# Mutating an antibody against a bacterial eL8/eL30/eS12/Gadd45 protein

The target is a bacterial ribosomal protein eL8/eL30/eS12/Gadd45 domain-containing protein.

Target sequence, possibly a single domain: MSSEKNRRTANLLSICIKAGKTVRGFDSAVEAVRDGTACCVLTASDSSEKTVKEVGFYCGKFGIRHFRTELSKFDIGRLCGKETGVVAVTDKGFADGFERIISDGSQ

Starting antibody Fv, numbered sequentially along each chain: VH: EVQLVQSGAEVKKPGESLKISCKGSGYTFDLYVIGWVRQMPGKGLEWMGDIIIDESDPTYSEKFKVQVTISADKSISTAYLQWSSLKASDTAMYYCARADPESDIVNSFLFEYWGQGTLVTVSS VL: DIVMTQTPLSLSVTPGQPASISCRSSQSLVDSDGNSYVHWYLQKPGQSPQLLIYKNSNRYSGVPDRFSGSGSGTDFTLKISRVEAEDVGVYYCSQVQKGTVTFGQGTKVEIK

Predicted complex (target, then binder):
Amino acid sequence: MSSEKNRRTANLLSICIKAGKTVRGFDSAVEAVRDGTACCVLTASDSSEKTVKEVGFYCGKFGIRHFRTELSKFDIGRLCGKETGVVAVTDKGFADGFERIISDGSQ
Amino acid sequence: EVQLVQSGAEVKKPGESLKISCKGSGYTFDLYVIGWVRQMPGKGLEWMGDIIIDESDPTYSEKFKVQVTISADKSISTAYLQWSSLKASDTAMYYCARADPESDIVNSFLFEYWGQGTLVTVSS
Amino acid sequence: DIVMTQTPLSLSVTPGQPASISCRSSQSLVDSDGNSYVHWYLQKPGQSPQLLIYKNSNRYSGVPDRFSGSGSGTDFTLKISRVEAEDVGVYYCSQVQKGTVTFGQGTKVEIK
């Protein structure tokens, strides 16, 4: 099952990865949140409730946007080369792009 | 129903130790954060710190960092605030509160649910 | 450290009249979206604090629509369009930034 939002998210994430503007994995993403290099954090659709809430706590405390995507860990793994439930985006322009895609249906 | 129930009022002398508790019920305790807020008599609210329960990962205000210890015991759904040596200036009301940074599309770190408070009186 | 300054510190209002509380932060600390945010809590006499407004202008569940919030940068405002007896208490603004939480010193609202 795919949607236009999923396709746009995957495409933007692919470009973002190729530009070297991502950090993958929970520990690396939290580190990027704490040190201020993260502009947003994406979580996979099948990330555990624990992972999603913990990412949310760190992002909330440090003023970093957190987006739940409809992409699975498998979908993200195809783009990154390794399955992960968490990706930090380190560029504001890309982060703004993810916000536009996701907030179209979140309002 | 989400509830935070704190341990009862304490009357202590300077130099004594103290550990007060905050027990959560009506939700999955491990998935959340418990924060501690001090209110001195007639004064405002002061954030002391909080703990991400499942990670046992406390964060402290610089003001309180060396004065108190924040901890939790997941097996009994309880968070703690602890002093090794109380001072008269520790006389205050102490609140615990549950943070939930996720509310649909709004990613905020805010204290949604509060305990009833624990009055700690430290007098010589 | 961030300092949150509230004005006035005390406010006496005739029932049915509006009230306005100002909150100013000592620094313009922004989230990753470029905006600054405050939250508002109310502590009624003898009670624990309760969440009132989050992220400047969003009313928490069950909060009457006579409460509204606004602001940006370093200046934020909470307004009560018609003060009622149940609105008596101390109002606090708060920011969460760089892993810490800061409260304003509070504004006591009383009925005249």

Every structure and binding outcome here comes from prediction, and none has been measured.

## Round 1: heavy P101->A/F109->L

Q: In CDR-H3, heavy P101 rests on target F57, and heavy F109 on target G60 and K61. What happens when both shrink?

A: Computed binding goes down, and the starting design stays. No reliable pose emerges, so lost packing is only a possible cause, and neither mutation can be singled out.

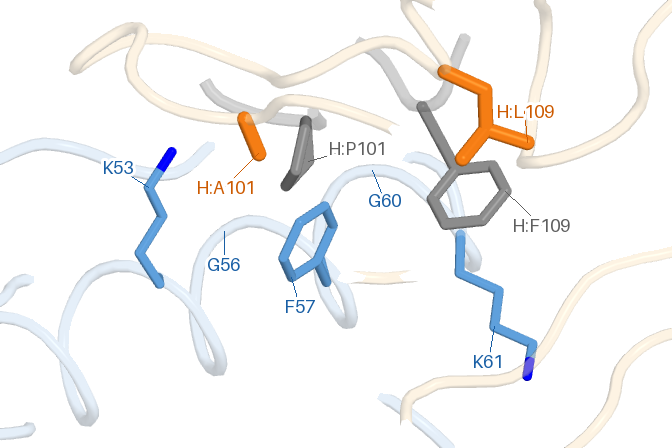
Heavy P101->A/F109->L near target F57, G60 and K61, with old side chains gray, new ones orange and target residues blue. Dashes in these pictures mark polar contacts in a single prediction; only those that persist from model to model count as bonds in the text.

## Round 2: heavy E55->D, light S32->T/Q97->S

Q: Heavy E55 forms a salt bridge with target K50, close to target E54. Light S32 hydrogen-bonds to the target backbone at C39, G63 and R65, while light Q97 grazes target K61. How do these modest substitutions fare?

A: The variant is predicted to bind far worse and is dropped. Its placement is uncertain, but a shorter acid might reach K50 poorly, and threonine's methyl might crowd the target backbone.

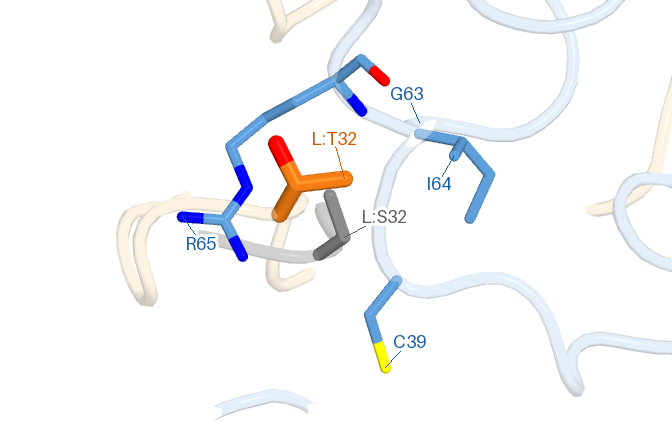
Light S32->T, overlaid on the earlier pose, beside target C39, G63, I64 and R65.

## Round 3: heavy I52->K/N107->I, light V96->M

Q: Heavy I52 lies against target Y58, heavy N107 touches target H66 and hydrogen-bonds to the I64 backbone, and light V96 meets target K61. What does replacing all three do?

A: Computed binding goes down sharply, leaving the start in place. There is no dependable pose to inspect. Plausibly, lysine puts charge into a nonpolar contact, while isoleucine removes a hydrogen-bonding side chain.

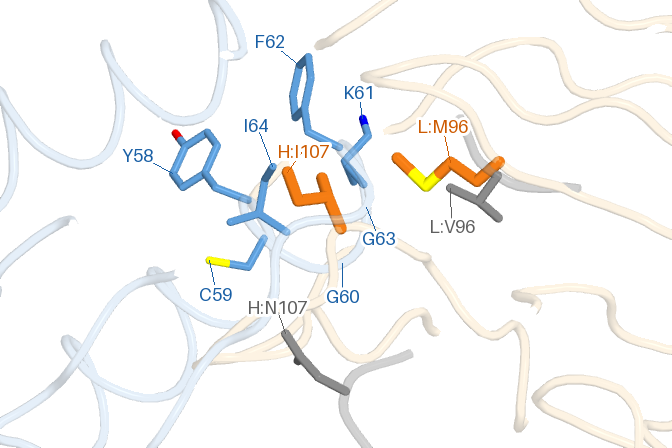
Heavy N107->I and light V96->M, overlaid on the earlier pose, with target Y58 through I64.

## Round 4: heavy D54->N/P101->E

Q: Heavy D54 in CDR-H2 pairs with target K50 but also sits near acidic target E54. Heavy P101 touches target F57. What follows from removing one acid and adding another?

A: This variant is predicted to bind better and becomes the best design so far. Heavy N54 still touches K50 and now hydrogen-bonds to E54. Heavy E101 forms salt bridges with target K53 and R68 and lies along G56 and F57. Heavy I105 gains target F67, E99 and S103, while heavy Y32 loses F57. Relieved repulsion and new charge pairs may both contribute.

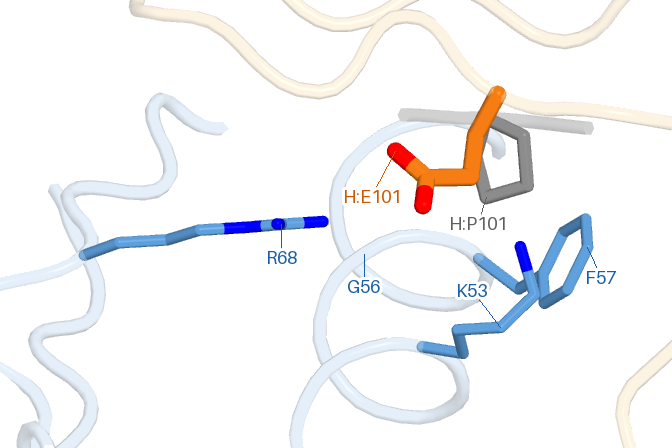
Heavy P101->E among target K53, G56, F57 and R68.

## Round 5: heavy D50->W/N107->H

Q: Heavy D50 makes a salt bridge with target K61, and heavy N107 now touches target C59. How do rings fare at these positions?

A: Computed binding goes far down, and both are discarded. The complex cannot be placed reliably. Tryptophan is bulky and cannot supply the salt bridge, a likely cost, though histidine may share the blame.

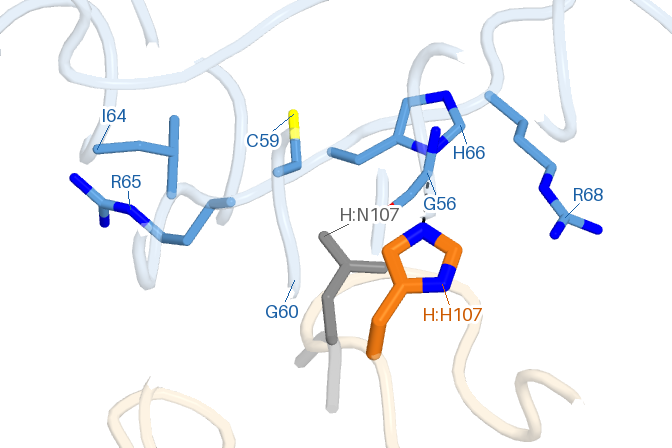
Heavy N107->H near target C59, I64 and H66.

## Round 6: heavy D30->K/E55->R

Q: Heavy D30 only brushes target K50, while heavy E55 lies against the like-charged target E54. What does reversing both charges do?

A: Computed binding goes up, and both mutations carry forward. Heavy R55 forms salt bridges with target D27 and E54 and leans on F26, although it also approaches positive K50. Heavy K30 has no lasting contact, so turning repulsion into attraction at heavy 55 is the likelier explanation.

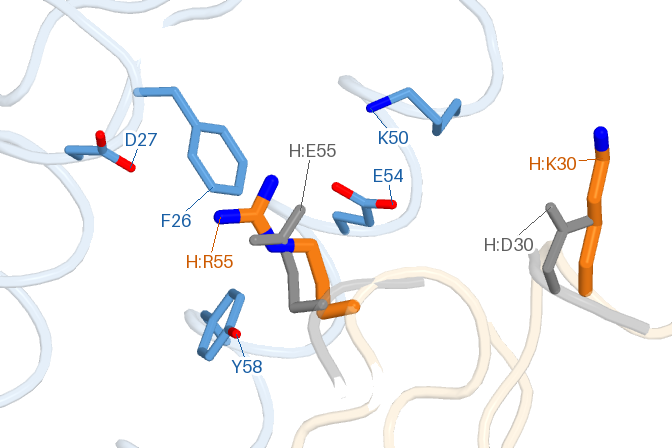
Heavy D30->K/E55->R with target F26, D27, K50 and E54.

## Round 7: heavy F29->D/I53->V/D104->V, light D33->N

Q: None of these heavy residues consistently touches the target, and light D33 rests on target R65. What comes of changing them together?

A: The result is predicted to bind better and is the new best design so far. The antibody shifts, and heavy V104 settles against target F57, G60 and K61. The other new residues make no persistent contact. Heavy L31 moves from target K50 to E54 and F57, and heavy N54 loses its hydrogen bond. Valine probably suits the ring and lysine's hydrocarbon stem better than aspartate does, but its effect is not isolated.

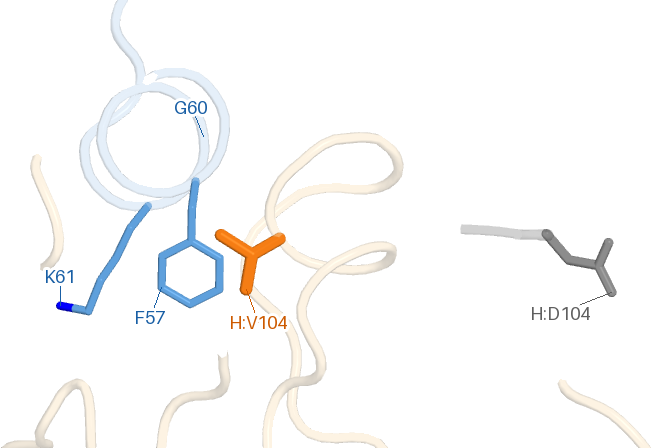
Heavy D104->V by target F57, G60 and K61, with the old binder overlaid on the new pose.

## Round 8: heavy V33->E/N54->K

Q: Heavy V33 in CDR-H1 contacts target F57 and K61, and heavy N54 skims target E54. How does adding charge at both affect the design?

A: It is predicted to bind worse, so neither mutation stays. Heavy E33 keeps its contacts and adds a salt bridge to K61, but heavy K54 lands near target K50, and heavy I52 loses touch with K61. Repulsion and the cost of burying an acid may outweigh the new pair.

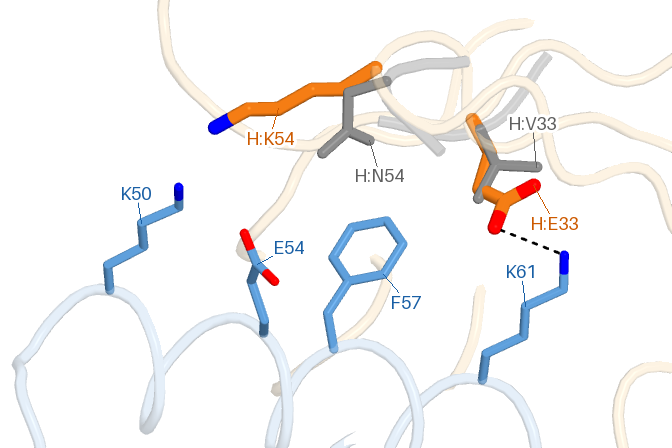
Heavy V33->E/N54->K with target K50, E54, F57 and K61.

## Round 9: heavy Y32->W/I105->S

Q: Heavy Y32 scarcely reaches target F57, whereas heavy I105 covers target G56 and F57. What if the first grows and the second becomes small and polar?

A: Computed binding goes down steeply, and the pair is rejected. Neither new residue holds a target contact, and heavy V33 loses target K61. Less nonpolar cover around F57 is a reasonable explanation.

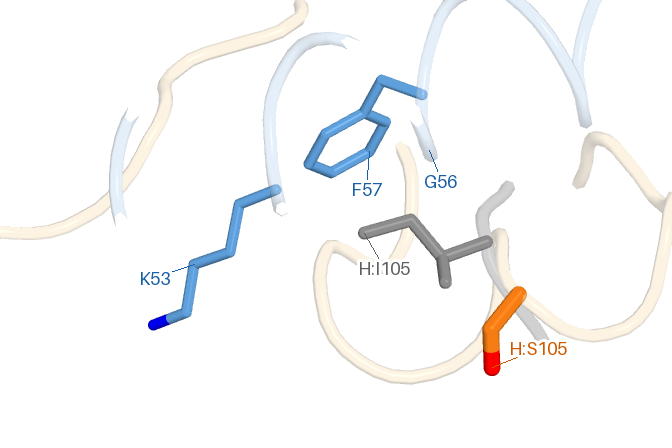
Heavy I105->S near target K53, G56 and F57.

## Round 10: light V96->T/G99->L

Q: In CDR-L3, light V96 grazes target K61, and light G99 shares a backbone-to-backbone hydrogen bond with it. What do threonine and leucine bring?

A: The variant is predicted to bind much worse and is set aside. Light L99 touches target F62 but lacks the backbone bond, light T96 has no stable contact, and heavy T59 loses its hydrogen bond to target R34. Glycine may allow a loop shape that leucine cannot.

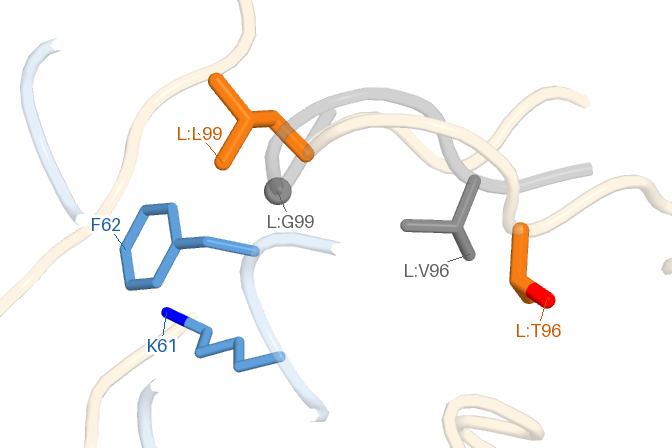
Light V96->T/G99->L beside target K61 and F62.

## Round 11: heavy V33->D/V104->D, light S32->Q

Q: Both heavy valines touch target F57 and K61, with V104 also meeting G60. Light S32 rests on target R65. What is the effect of two acids and a longer polar side chain?

A: Computed binding goes down a long way, and nothing is kept. In a shifted pose, heavy D33 pairs with K61 and light Q32 still touches R65. However, heavy D104 disengages and heavy I105 loses F57. Again, a new salt bridge seems not to repay lost packing.

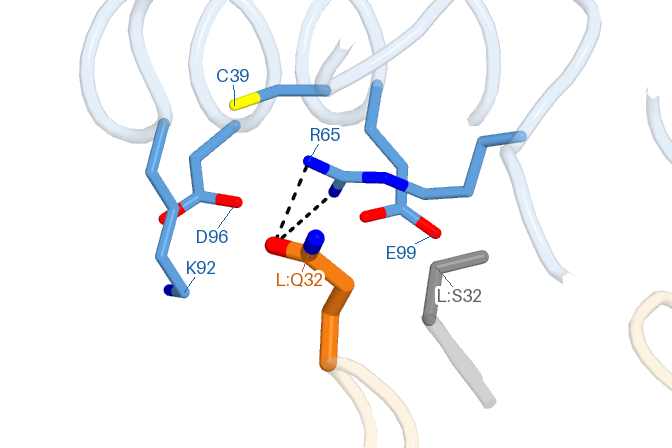
Light S32->Q with target C39, R65, K92, D96 and E99.

## Round 12: heavy F109->L, light D31->N/K98->R

Q: Heavy F109 contacts target K61, light D31 has no regular partner, and light K98 just reaches target F62. Where do these conservative changes lead?

A: Computed binding goes up, making this the best design so far. Heavy L109 retains K61, light N31 meets target G63, and light R98 makes only glancing contacts. New hydrogen bonds reach the target backbone, from heavy S108 to G60 and K61 and from light S32 to G63, suggesting a closer fit at the helix end. Heavy F109->L was also in round 1's setback, so its companions or the surrounding design probably matter.

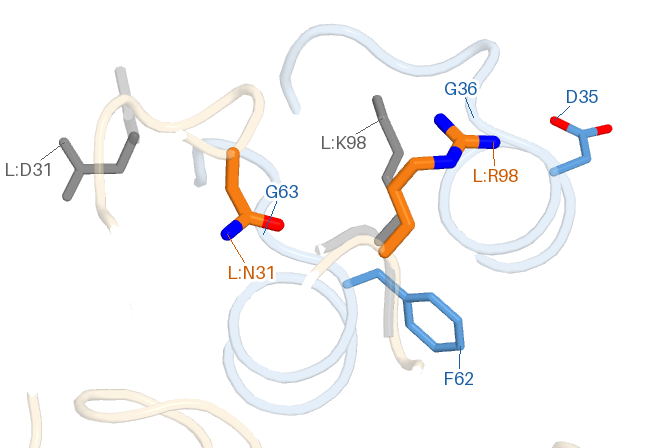
Light D31->N/K98->R near target D35, G36, F62 and G63.

## Round 13: heavy V104->D, light N33->D

Q: Heavy V104 sits on target F57 and K61. Light N33 now touches target G63, I64 and R65, with a backbone hydrogen bond to G63. What does restoring the original aspartates do?

A: The design is predicted to bind worse, so valine and asparagine remain. Neither aspartate keeps a contact, heavy I105 leaves F57, and heavy S108 loses its bonds to the target backbone. These sites appear to prefer neutral residues, though the two effects cannot be separated.

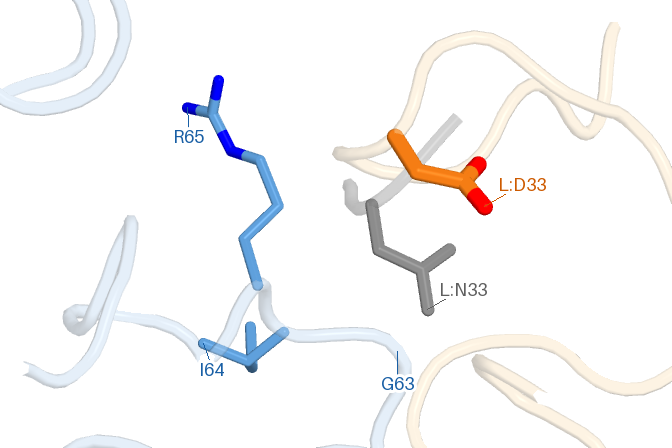
Light N33->D beside target G63, I64 and R65.

## Round 14: heavy I52->E/E101->W

Q: Heavy I52 contacts target F57, Y58 and K61, while heavy E101 now just rests on F57. What happens when one becomes acidic and the other aromatic?

A: Computed binding goes down, and the pair is left behind. Heavy W101 touches target K53 and F57, and heavy R55 regains its salt bridge to target D27, but heavy E52 keeps only F57. Losing isoleucine's broad packing probably outweighs the gains.

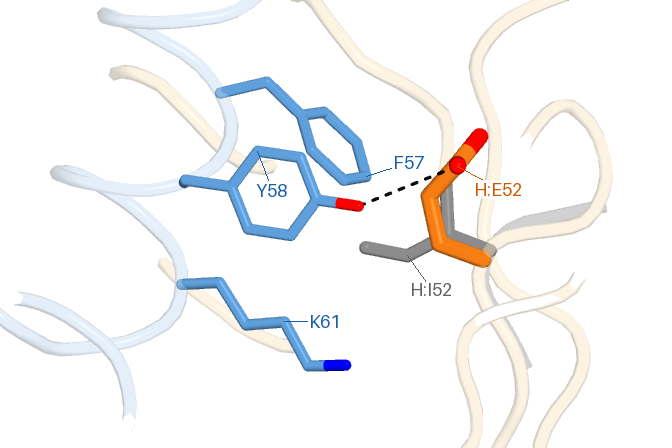
Heavy I52->E with target F57, Y58 and K61.

## The resulting design

The overall best comes from round 12 and is predicted to bind far better than the start, with a confidently modelled interface. It carries heavy F29->D/D30->K/I53->V/D54->N/E55->R/P101->E/D104->V/F109->L and light D31->N/D33->N/K98->R.

Its sequence: VH: EVQLVQSGAEVKKPGESLKISCKGSGYTDKLYVIGWVRQMPGKGLEWMGDIIVNRSDPTYSEKFKVQVTISADKSISTAYLQWSSLKASDTAMYYCARADEESVIVNSLLFEYWGQGTLVTVSS VL: DIVMTQTPLSLSVTPGQPASISCRSSQSLVNSNGNSYVHWYLQKPGQSPQLLIYKNSNRYSGVPDRFSGSGSGTDFTLKISRVEAEDVGVYYCSQVQRGTVTFGQGTKVEIK

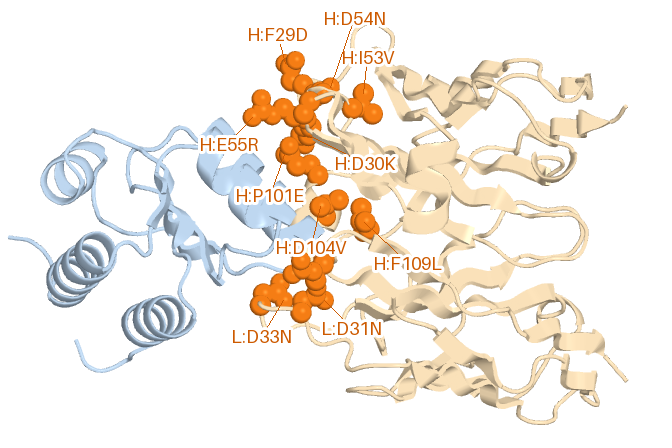
The final complex, with the target pale blue, the binder pale orange and side chains that differ from the start as orange spheres.

## What this target wants

Because mutations always come in groups here, preferences at single positions are inferences. The predictions favor nonpolar cover over the target helix around F57, Y58 and K61, supplied by heavy L31, V33, I52, V104, I105 and L109.

Around that patch, they favor matched charges: heavy D50 with target K61, heavy R55 with target E54, heavy D57 with target R34, and heavy E102 with target K53. Neutral asparagine appears to suit heavy 54, near the oppositely charged target K50 and E54.

At the helix end, the models favor hydrogen bonds to the backbone of target G60, G63 and K61, made by heavy S108 and light S32, N33 and G99, with neutral light N31 alongside.

The predictions argue against charged or polar replacements at heavy 33, 52, 104 and 105, even where a salt bridge forms. Added bulk at heavy 50, light 32 or light 99 also appears only in variants predicted to bind far worse.